# Mutating a nanobody against a bacterial DUF1330 protein

The target was a DUF1330 domain-containing protein from bacteria.

Target sequence: MAVYLIADVKVTDDAWISDYATNVHDIVHNHGGKYLSRSGNITTIEGEELGTTLLALLEFPSAEAVQAFVNDPAYAKYRQARQAGSISRFHIIDDTDAAGTIPYLPKG

Starting nanobody (the binder), numbered sequentially along its chain: QVQLVESGGGLVQAGGSLRLSCAASGSDVSKYLVGWYRQAPGKERELVAAIYRDGSINYADSVKGRFTISRDNAKNTVYLQMNSLKPEDTAVYYCNFMDVSSPRNIFDAEHYWGKGTPVTVSS

This is the structural model for those sequences.
Amino acid sequence: MAVYLIADVKVTDDAWISDYATNVHDIVHNHGGKYLSRSGNITTIEGEELGTTLLALLEFPSAEAVQAFVNDPAYAKYRQARQAGSISRFHIIDDTDAAGTIPYLPKG
Amino acid sequence: QVQLVESGGGLVQAGGSLRLSCAASGSDVSKYLVGWYRQAPGKERELVAAIYRDGSINYADSVKGRFTISRDNAKNTVYLQMNSLKPEDTAVYYCNFMDVSSPRNIFDAEHYWGKGTPVTVSS
């Protein structure tokens, strides 16, 4: 089972970015997570543009692992700096299929 | 009220072993994400090892292959077996229980911490 963290980050102040980008991925890794993407190369192919700076996609082994990561004391200063310098929206989804028609995913 | 009491720390020569224990009272260990953290002087606390509620385990890269976390639900106790100790493992080791039952407050999960048990690894 896997869960995905979708991070939508609209940067309002860029002073925090270098330290965050350099250090946070190791903290993610210590909780069993990994970045699948961390990209500002966003192309809108349908609908309204997101109006954001960057999307990150992370994979974790469980929602508990995400919760452990975001509450890790080593992450606290990076989290606070990001929250002060951005408009961030973080979402977790699982690996299920809401319709229950994809053979290799459980129905969710 | 959850209370955690660590024991088993001390002074050990490099290459030696220690077994840390964390005795819990006030709630069952099985209800929490449980783990060991450590903090060297002047540094942030860092994760060493964790057991998730589903029984899966994760280790920090710096301790993989040398440390083993375990729990005994009947004794309400969490252990950290530390082998092949290095001077870099010198720290105060803390037991942590994280309440992960409330998805609405994922960023403000309640932690319970012990007082810590110091470990010194001499060369």

Every structure and outcome described here was predicted by a model, and none was measured in an experiment.

## 1. F107Y

Per the model, F107Y probably boosted affinity for the target. In the binder's CDR3 loop, F107 had rested against target V70 and R79, with its backbone hydrogen-bonded to R79. Tyrosine kept the packing and traded that bond for one to target R82. Its hydroxyl may suit a spot where a nonpolar patch meets arginines. This design became the running best.

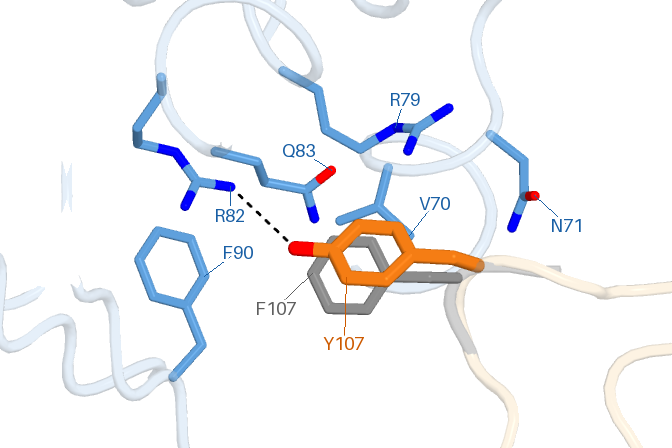
F107Y beside target V70, R79 and R82, with the old side chain in gray, the new one in orange and target residues in blue. The close-ups each come from a single predicted structure, whose polar contacts are dashed; the discussion ignores those that don't recur across predictions.

## 2. I106L

Computed binding was essentially unaltered by I106L. In CDR3, isoleucine had touched target V66, Q67 and V70. Leucine exchanged V66 for target I92 and kept the backbone hydrogen bond to target N71. The patch seemed to accept either branching pattern in a hydrophobic side chain of this size. The running best kept I106.

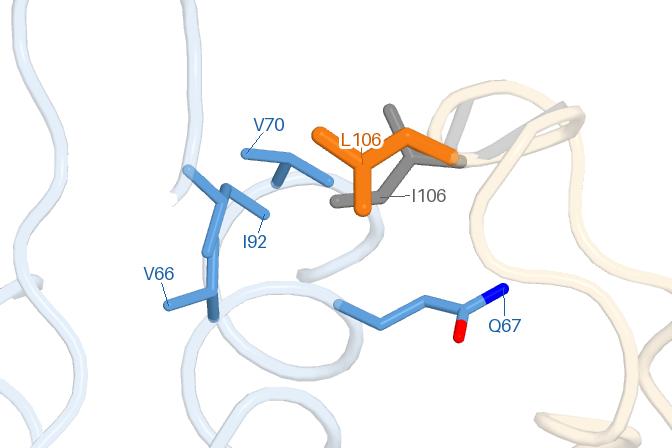
I106L with target V66, Q67, V70 and I92.

## 3. M98Y

Under M98Y, the predicted interface became far weaker. The CDR3 methionine had lain against target Q67, A68 and N71, whereas the mutant could not be placed reliably on the target. A flexible, unbranched chain can follow the surface of a helix, and a rigid ring may have been too bulky to do so. M98 stayed.

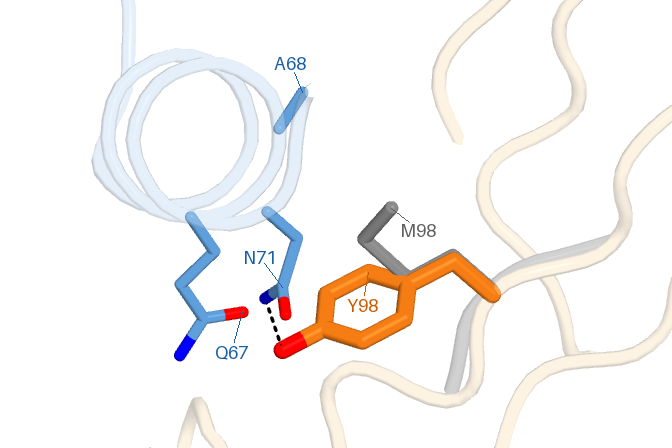
M98Y with target Q67, A68 and N71.

## 4. L33I

For predicted binding, L33I was beneficial. This CDR1 residue touched target E64 both before and after, while binder V100 lost its contact with E64 and binder A109 lost its contact with target Q67. The contacts did not explain the gain, though branching nearer the backbone might have steadied the local shape. I33 joined Y107 in the running best.

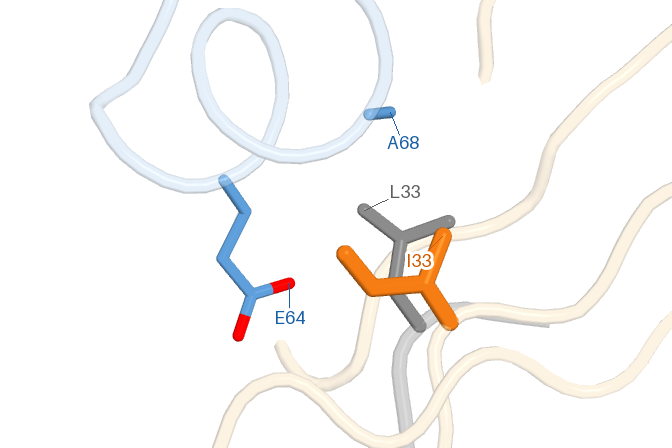
L33I near target E64 and A68.

## 5. I57T

According to the model, I57T probably left affinity unchanged. Neither residue at this CDR2 position made lasting contact with the target, which may be why a smaller, more polar side chain mattered little. Binder Y37 gained a contact with target D72 without evident benefit, and the mutation was not kept.

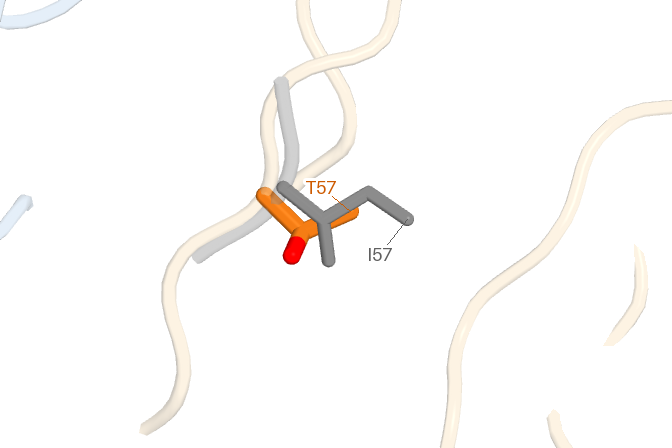
I57T, with no target residue near enough to draw.

## 6. Y59E and D99E

Tighter binding was computed for Y59E and D99E together. In CDR2, Y59 had only grazed target N30, and E59 held no contact. Position 99, in CDR3, had no stable contact with either side chain.

The gains appeared next door: binder N58 hydrogen-bonded to the backbone of target G32, binder A60 met target N30, and binder M98 settled against target Q67. The pair may have helped by repositioning its neighbors, but neither mutation could be credited alone. Both were carried forward.

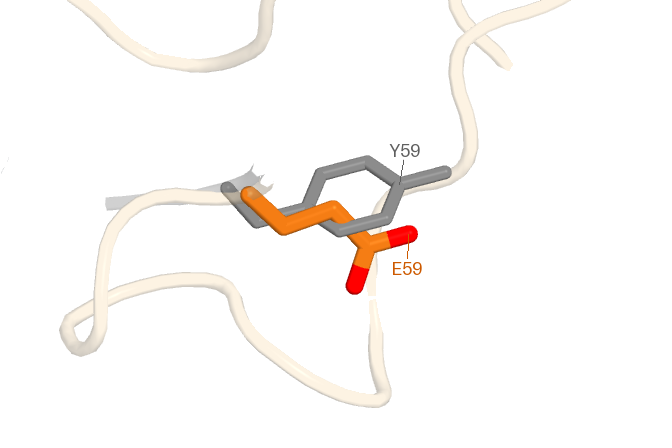
Y59E, with no target residue within drawing range.

## 7. V100N

With V100N, the modelled interface became neither stronger nor weaker. The CDR3 valine had just brushed target Q67, and asparagine lay more fully against it. Binder D61 also gained packing against target H29. Added contact need not pay, perhaps because an amide gives up bonds to water as it is buried. V100 remained.

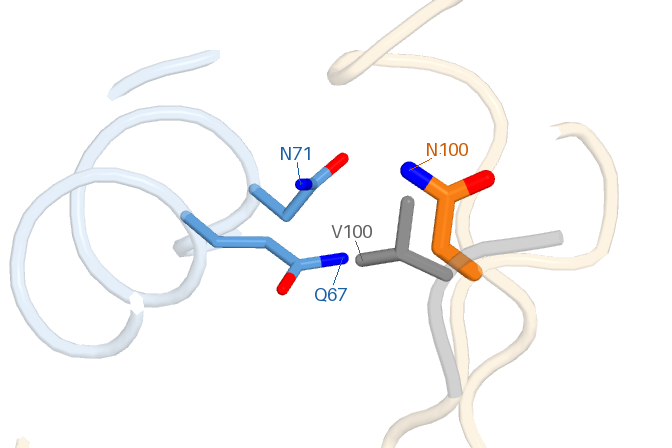
V100N beside target Q67 and N71.

## 8. H111D

For binding to the target, H111D was predicted to help. The CDR3 histidine had leaned on target N71 and hydrogen-bonded to its backbone. Aspartate made no persistent contact, and binder A109 also lost touch with N71.

In exchange, binder I33 reached target Q67, the backbone of binder E99 hydrogen-bonded to Q67, and binder V100 regained target E64. Releasing the histidine's hold may have let the loop sit better along the target helix. D111 entered the running best.

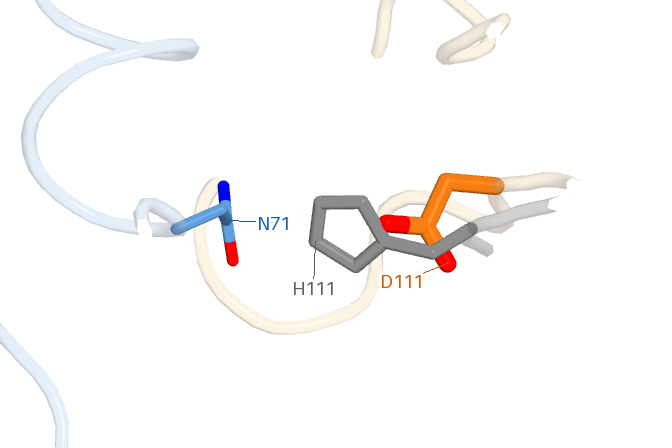
H111D near target N71.

## 9. I33D

Per the model, I33D probably lowered affinity sharply. Binder I33 had fitted against target E64 and Q67, and with aspartate no dependable binding arrangement emerged. The likely costs were lost nonpolar packing and a negative charge placed beside the acidic E64. The mutation was dropped.

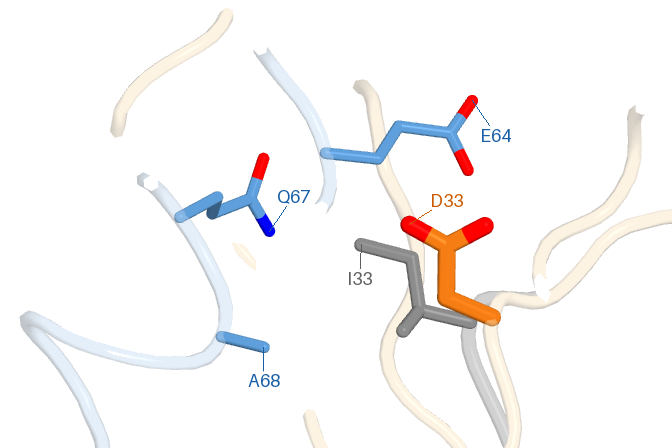
I33D laid onto the earlier design's pose, with target E64, Q67 and A68.

## 10. I33R

The computed result for I33R was weaker binding. Arginine might have been expected to pair with target E64, but it touched target A68 in place of E64 and Q67. The backbone hydrogen bond from binder R53 to E64 disappeared, as did binder N58's bond to target G32 and binder M98's contact with target N71. The long side chain seemed to disturb the surrounding fit, and I33 stayed.

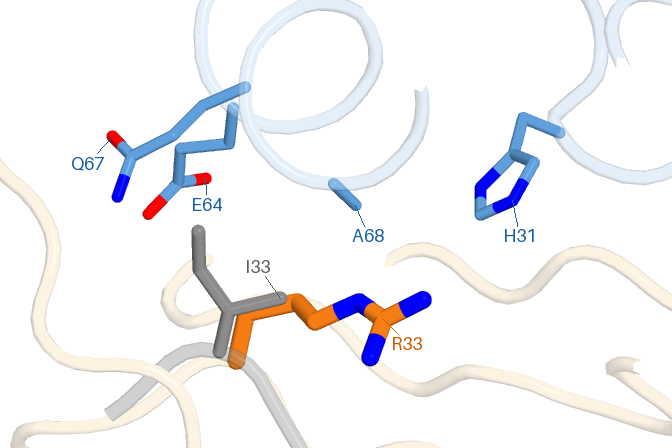
I33R among target H31, E64, Q67 and A68.

## 11. I33S

Under I33S, the interface was predicted to become much weaker. Where isoleucine had met target E64 and Q67, serine left the model unsure how the binder sat. Serine is uncharged, so repulsion alone could not account for the losses at this position. The variants together suggested a need for a compact hydrophobic side chain, and the running best was unchanged.

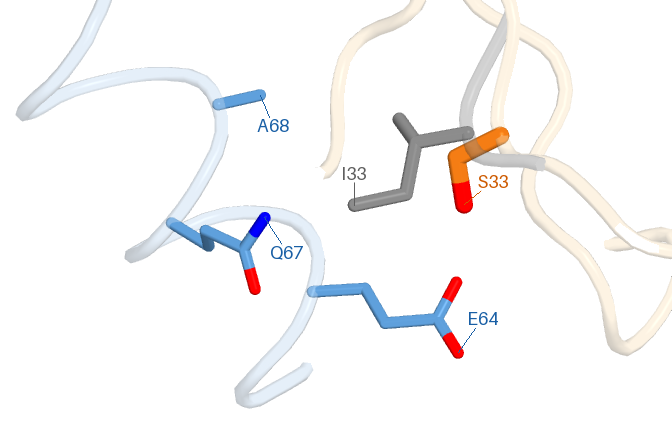
I33S superimposed on the earlier design's pose, with target E64, Q67 and A68.

## 12. Y52F

For modelled binding, Y52F was inconsequential. Both rings at this CDR2 position lay against target E64 and A65, suggesting that the ring did the work and the hydroxyl was dispensable. A new backbone hydrogen bond from binder D61 to target N30 brought no clear advantage. Y52 was retained.

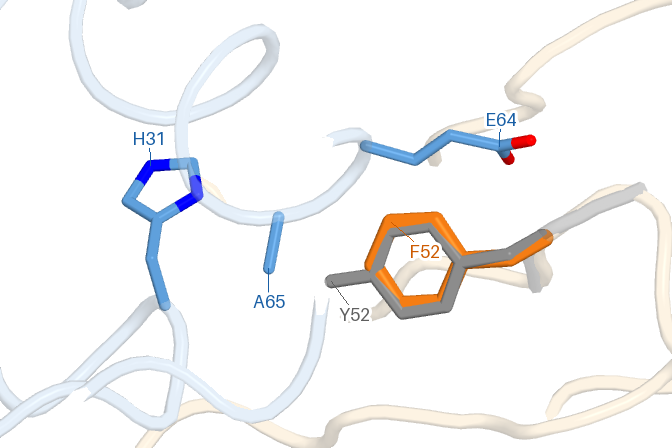
Y52F with target H31, E64 and A65.

## 13. Y52T and R53Q

The model indicated that Y52T with R53Q probably cut affinity severely. In CDR2, Y52 had covered target E64 and A65, while R53 had held E64 through packing, a backbone hydrogen bond and a salt bridge. The double mutant had no trustworthy placement. Threonine removed the ring and glutamine removed the positive charge, so either loss, or both, could have been responsible. Neither mutation was kept.

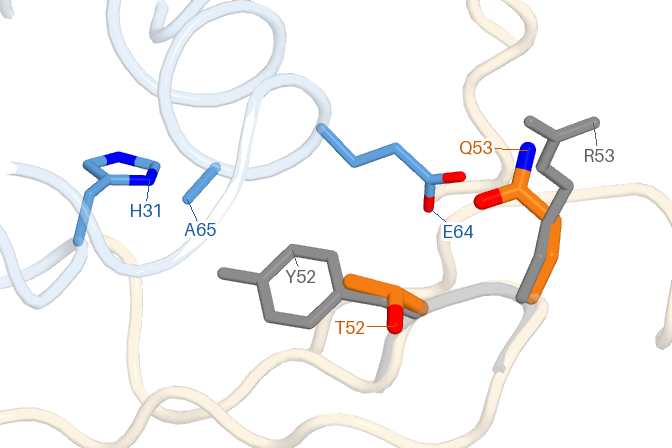
Y52T and R53Q laid onto the earlier design's pose, with target H31, E64 and A65.

## 14. V34M and Y107A

Far weaker binding was computed for V34M with Y107A. Binder V34, in CDR1, had made no regular target contact, while binder Y107 had rested on target V70 and R79. The mutant's position on the target was uncertain. Removing the ring was a plausible cause, but a larger residue at 34 might also have strained the nanobody's fold. The effects could not be separated, and both mutations were discarded.

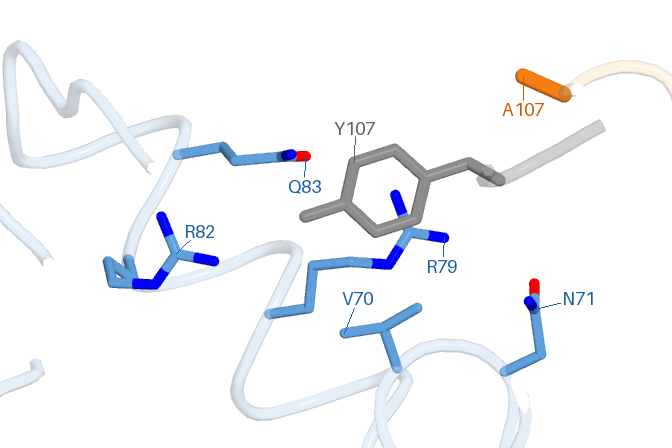
Y107A overlaid on the earlier design's pose, near target V70, R79 and R82.

## 15. I33V and Y52W

Under I33V and Y52W, the predicted interface became weaker. Valine kept target E64 but no longer reached Q67, while tryptophan added target P61 to E64 and A65. Binder N58 lost its contacts with target H31 and G32, and binder M98 lost target N71. The shorter chain, the larger ring or both may have shifted the binder. The pair was not carried forward.

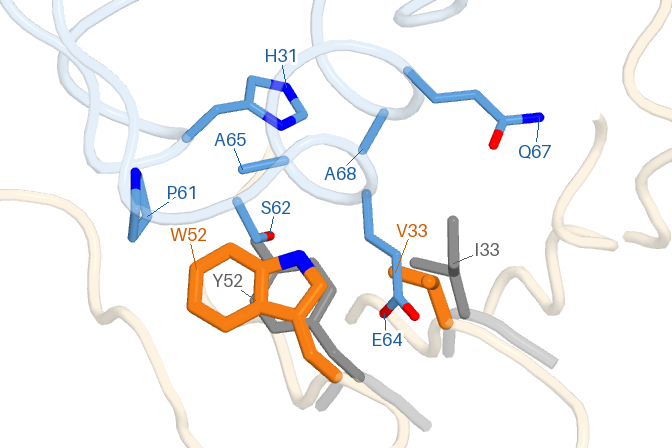
I33V and Y52W with target P61, E64, A65 and Q67.

## 16. N58L

For predicted binding, N58L made little difference. The CDR2 asparagine had hydrogen-bonded to the backbone of target N30 and G32 and touched H31. Leucine gave up those bonds but nestled against H31 and G32, and binder D61 gained packing with target H29. Nonpolar contact may have offset the lost bonds. N58 stayed.

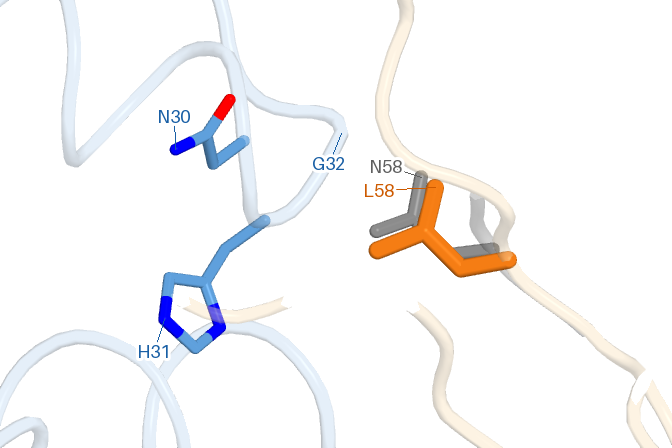
N58L beside target N30, H31 and G32.

## 17. N58V

Per the model, N58V probably did not alter affinity. Of asparagine's contacts, valine kept only target H31. Nearby, binder L47 met target N30, while binder D61 packed against target H29 and made a backbone hydrogen bond to N30. These framework residues may have compensated for the missing side-chain bonds. The running best kept N58.

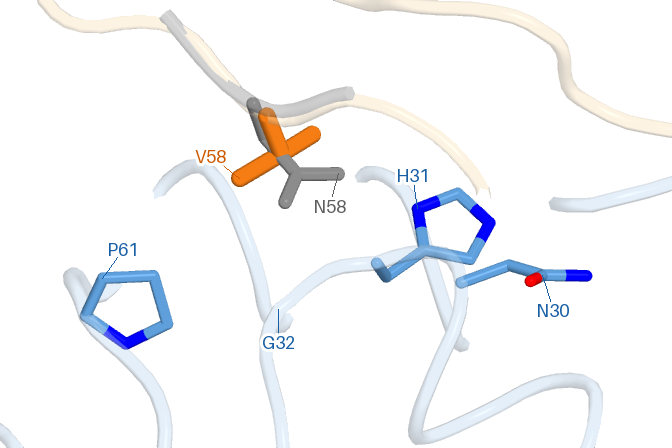
N58V with target N30, H31, G32 and P61.

## 18. N58Y

Computed binding weakened with N58Y. Tyrosine replaced asparagine's hydrogen bonds with one to the backbone of target H29 and spread across target N30, H31 and G32. Those contacts did not by themselves explain the loss. Since leucine and valine were tolerated, the ring may have been too large to sit comfortably. The mutation was dropped.

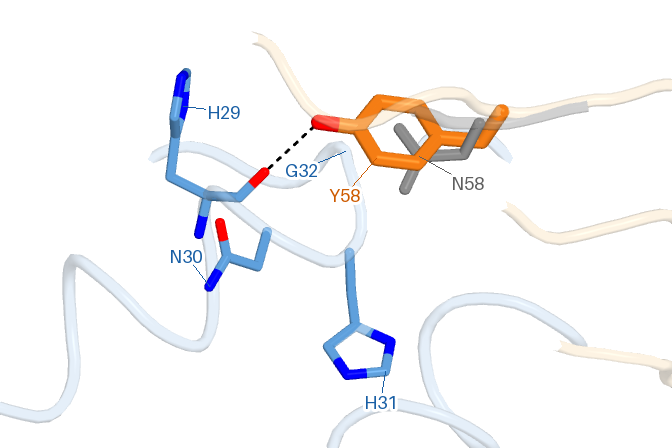
N58Y with target H29, N30, H31 and G32.

## The final design

The best design overall was design 8, carrying L33I, Y59E, D99E, F107Y and H111D. It was predicted to bind far better than the starting nanobody, and its interface was modelled with confidence.

Final sequence: QVQLVESGGGLVQAGGSLRLSCAASGSDVSKYIVGWYRQAPGKERELVAAIYRDGSINEADSVKGRFTISRDNAKNTVYLQMNSLKPEDTAVYYCNFMEVSSPRNIYDAEDYWGKGTPVTVSS

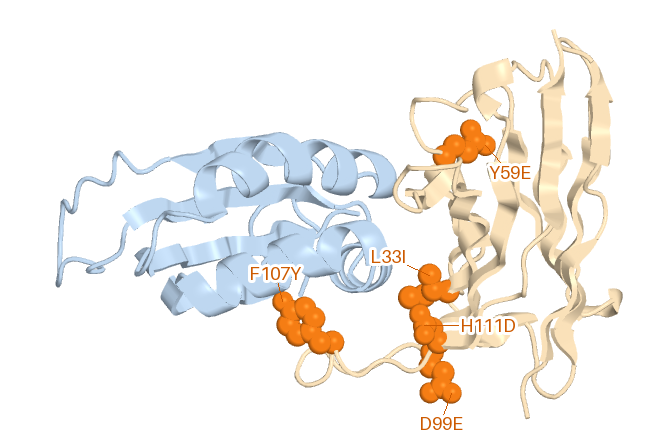
The whole final complex, with the target in pale blue, the binder in pale orange and side chains that differ from the start as orange spheres.

## What this target wants from a binder

The predictions favored a binder fitted closely to the target helix running from E64 to N71. Around target E64, they preferred isoleucine at binder position 33 and accepted tyrosine or phenylalanine at 52. Binder R53 supplied a salt bridge there, although its contribution was never isolated.

Further along, they favored flexible methionine over tyrosine at binder position 98, isoleucine or leucine at 106, and tyrosine at 107 against target V70 and R79. That tyrosine's packing persisted in the final design, whereas its bond to target R82 did not. Beside target H31, binder position 58 accepted a modestly sized side chain, polar or not. Side chains without lasting target contacts mattered too: binder D111 and the E59/E99 pair each improved predicted binding, possibly by helping their neighbors settle.

The predictions argued against charged or small polar residues at binder position 33 and against tyrosine at 58 or 98. They also disfavored the pairs Y52T/R53Q, V34M/Y107A and I33V/Y52W. Overall, they rewarded side chains of suitable size and shape more consistently than added contacts.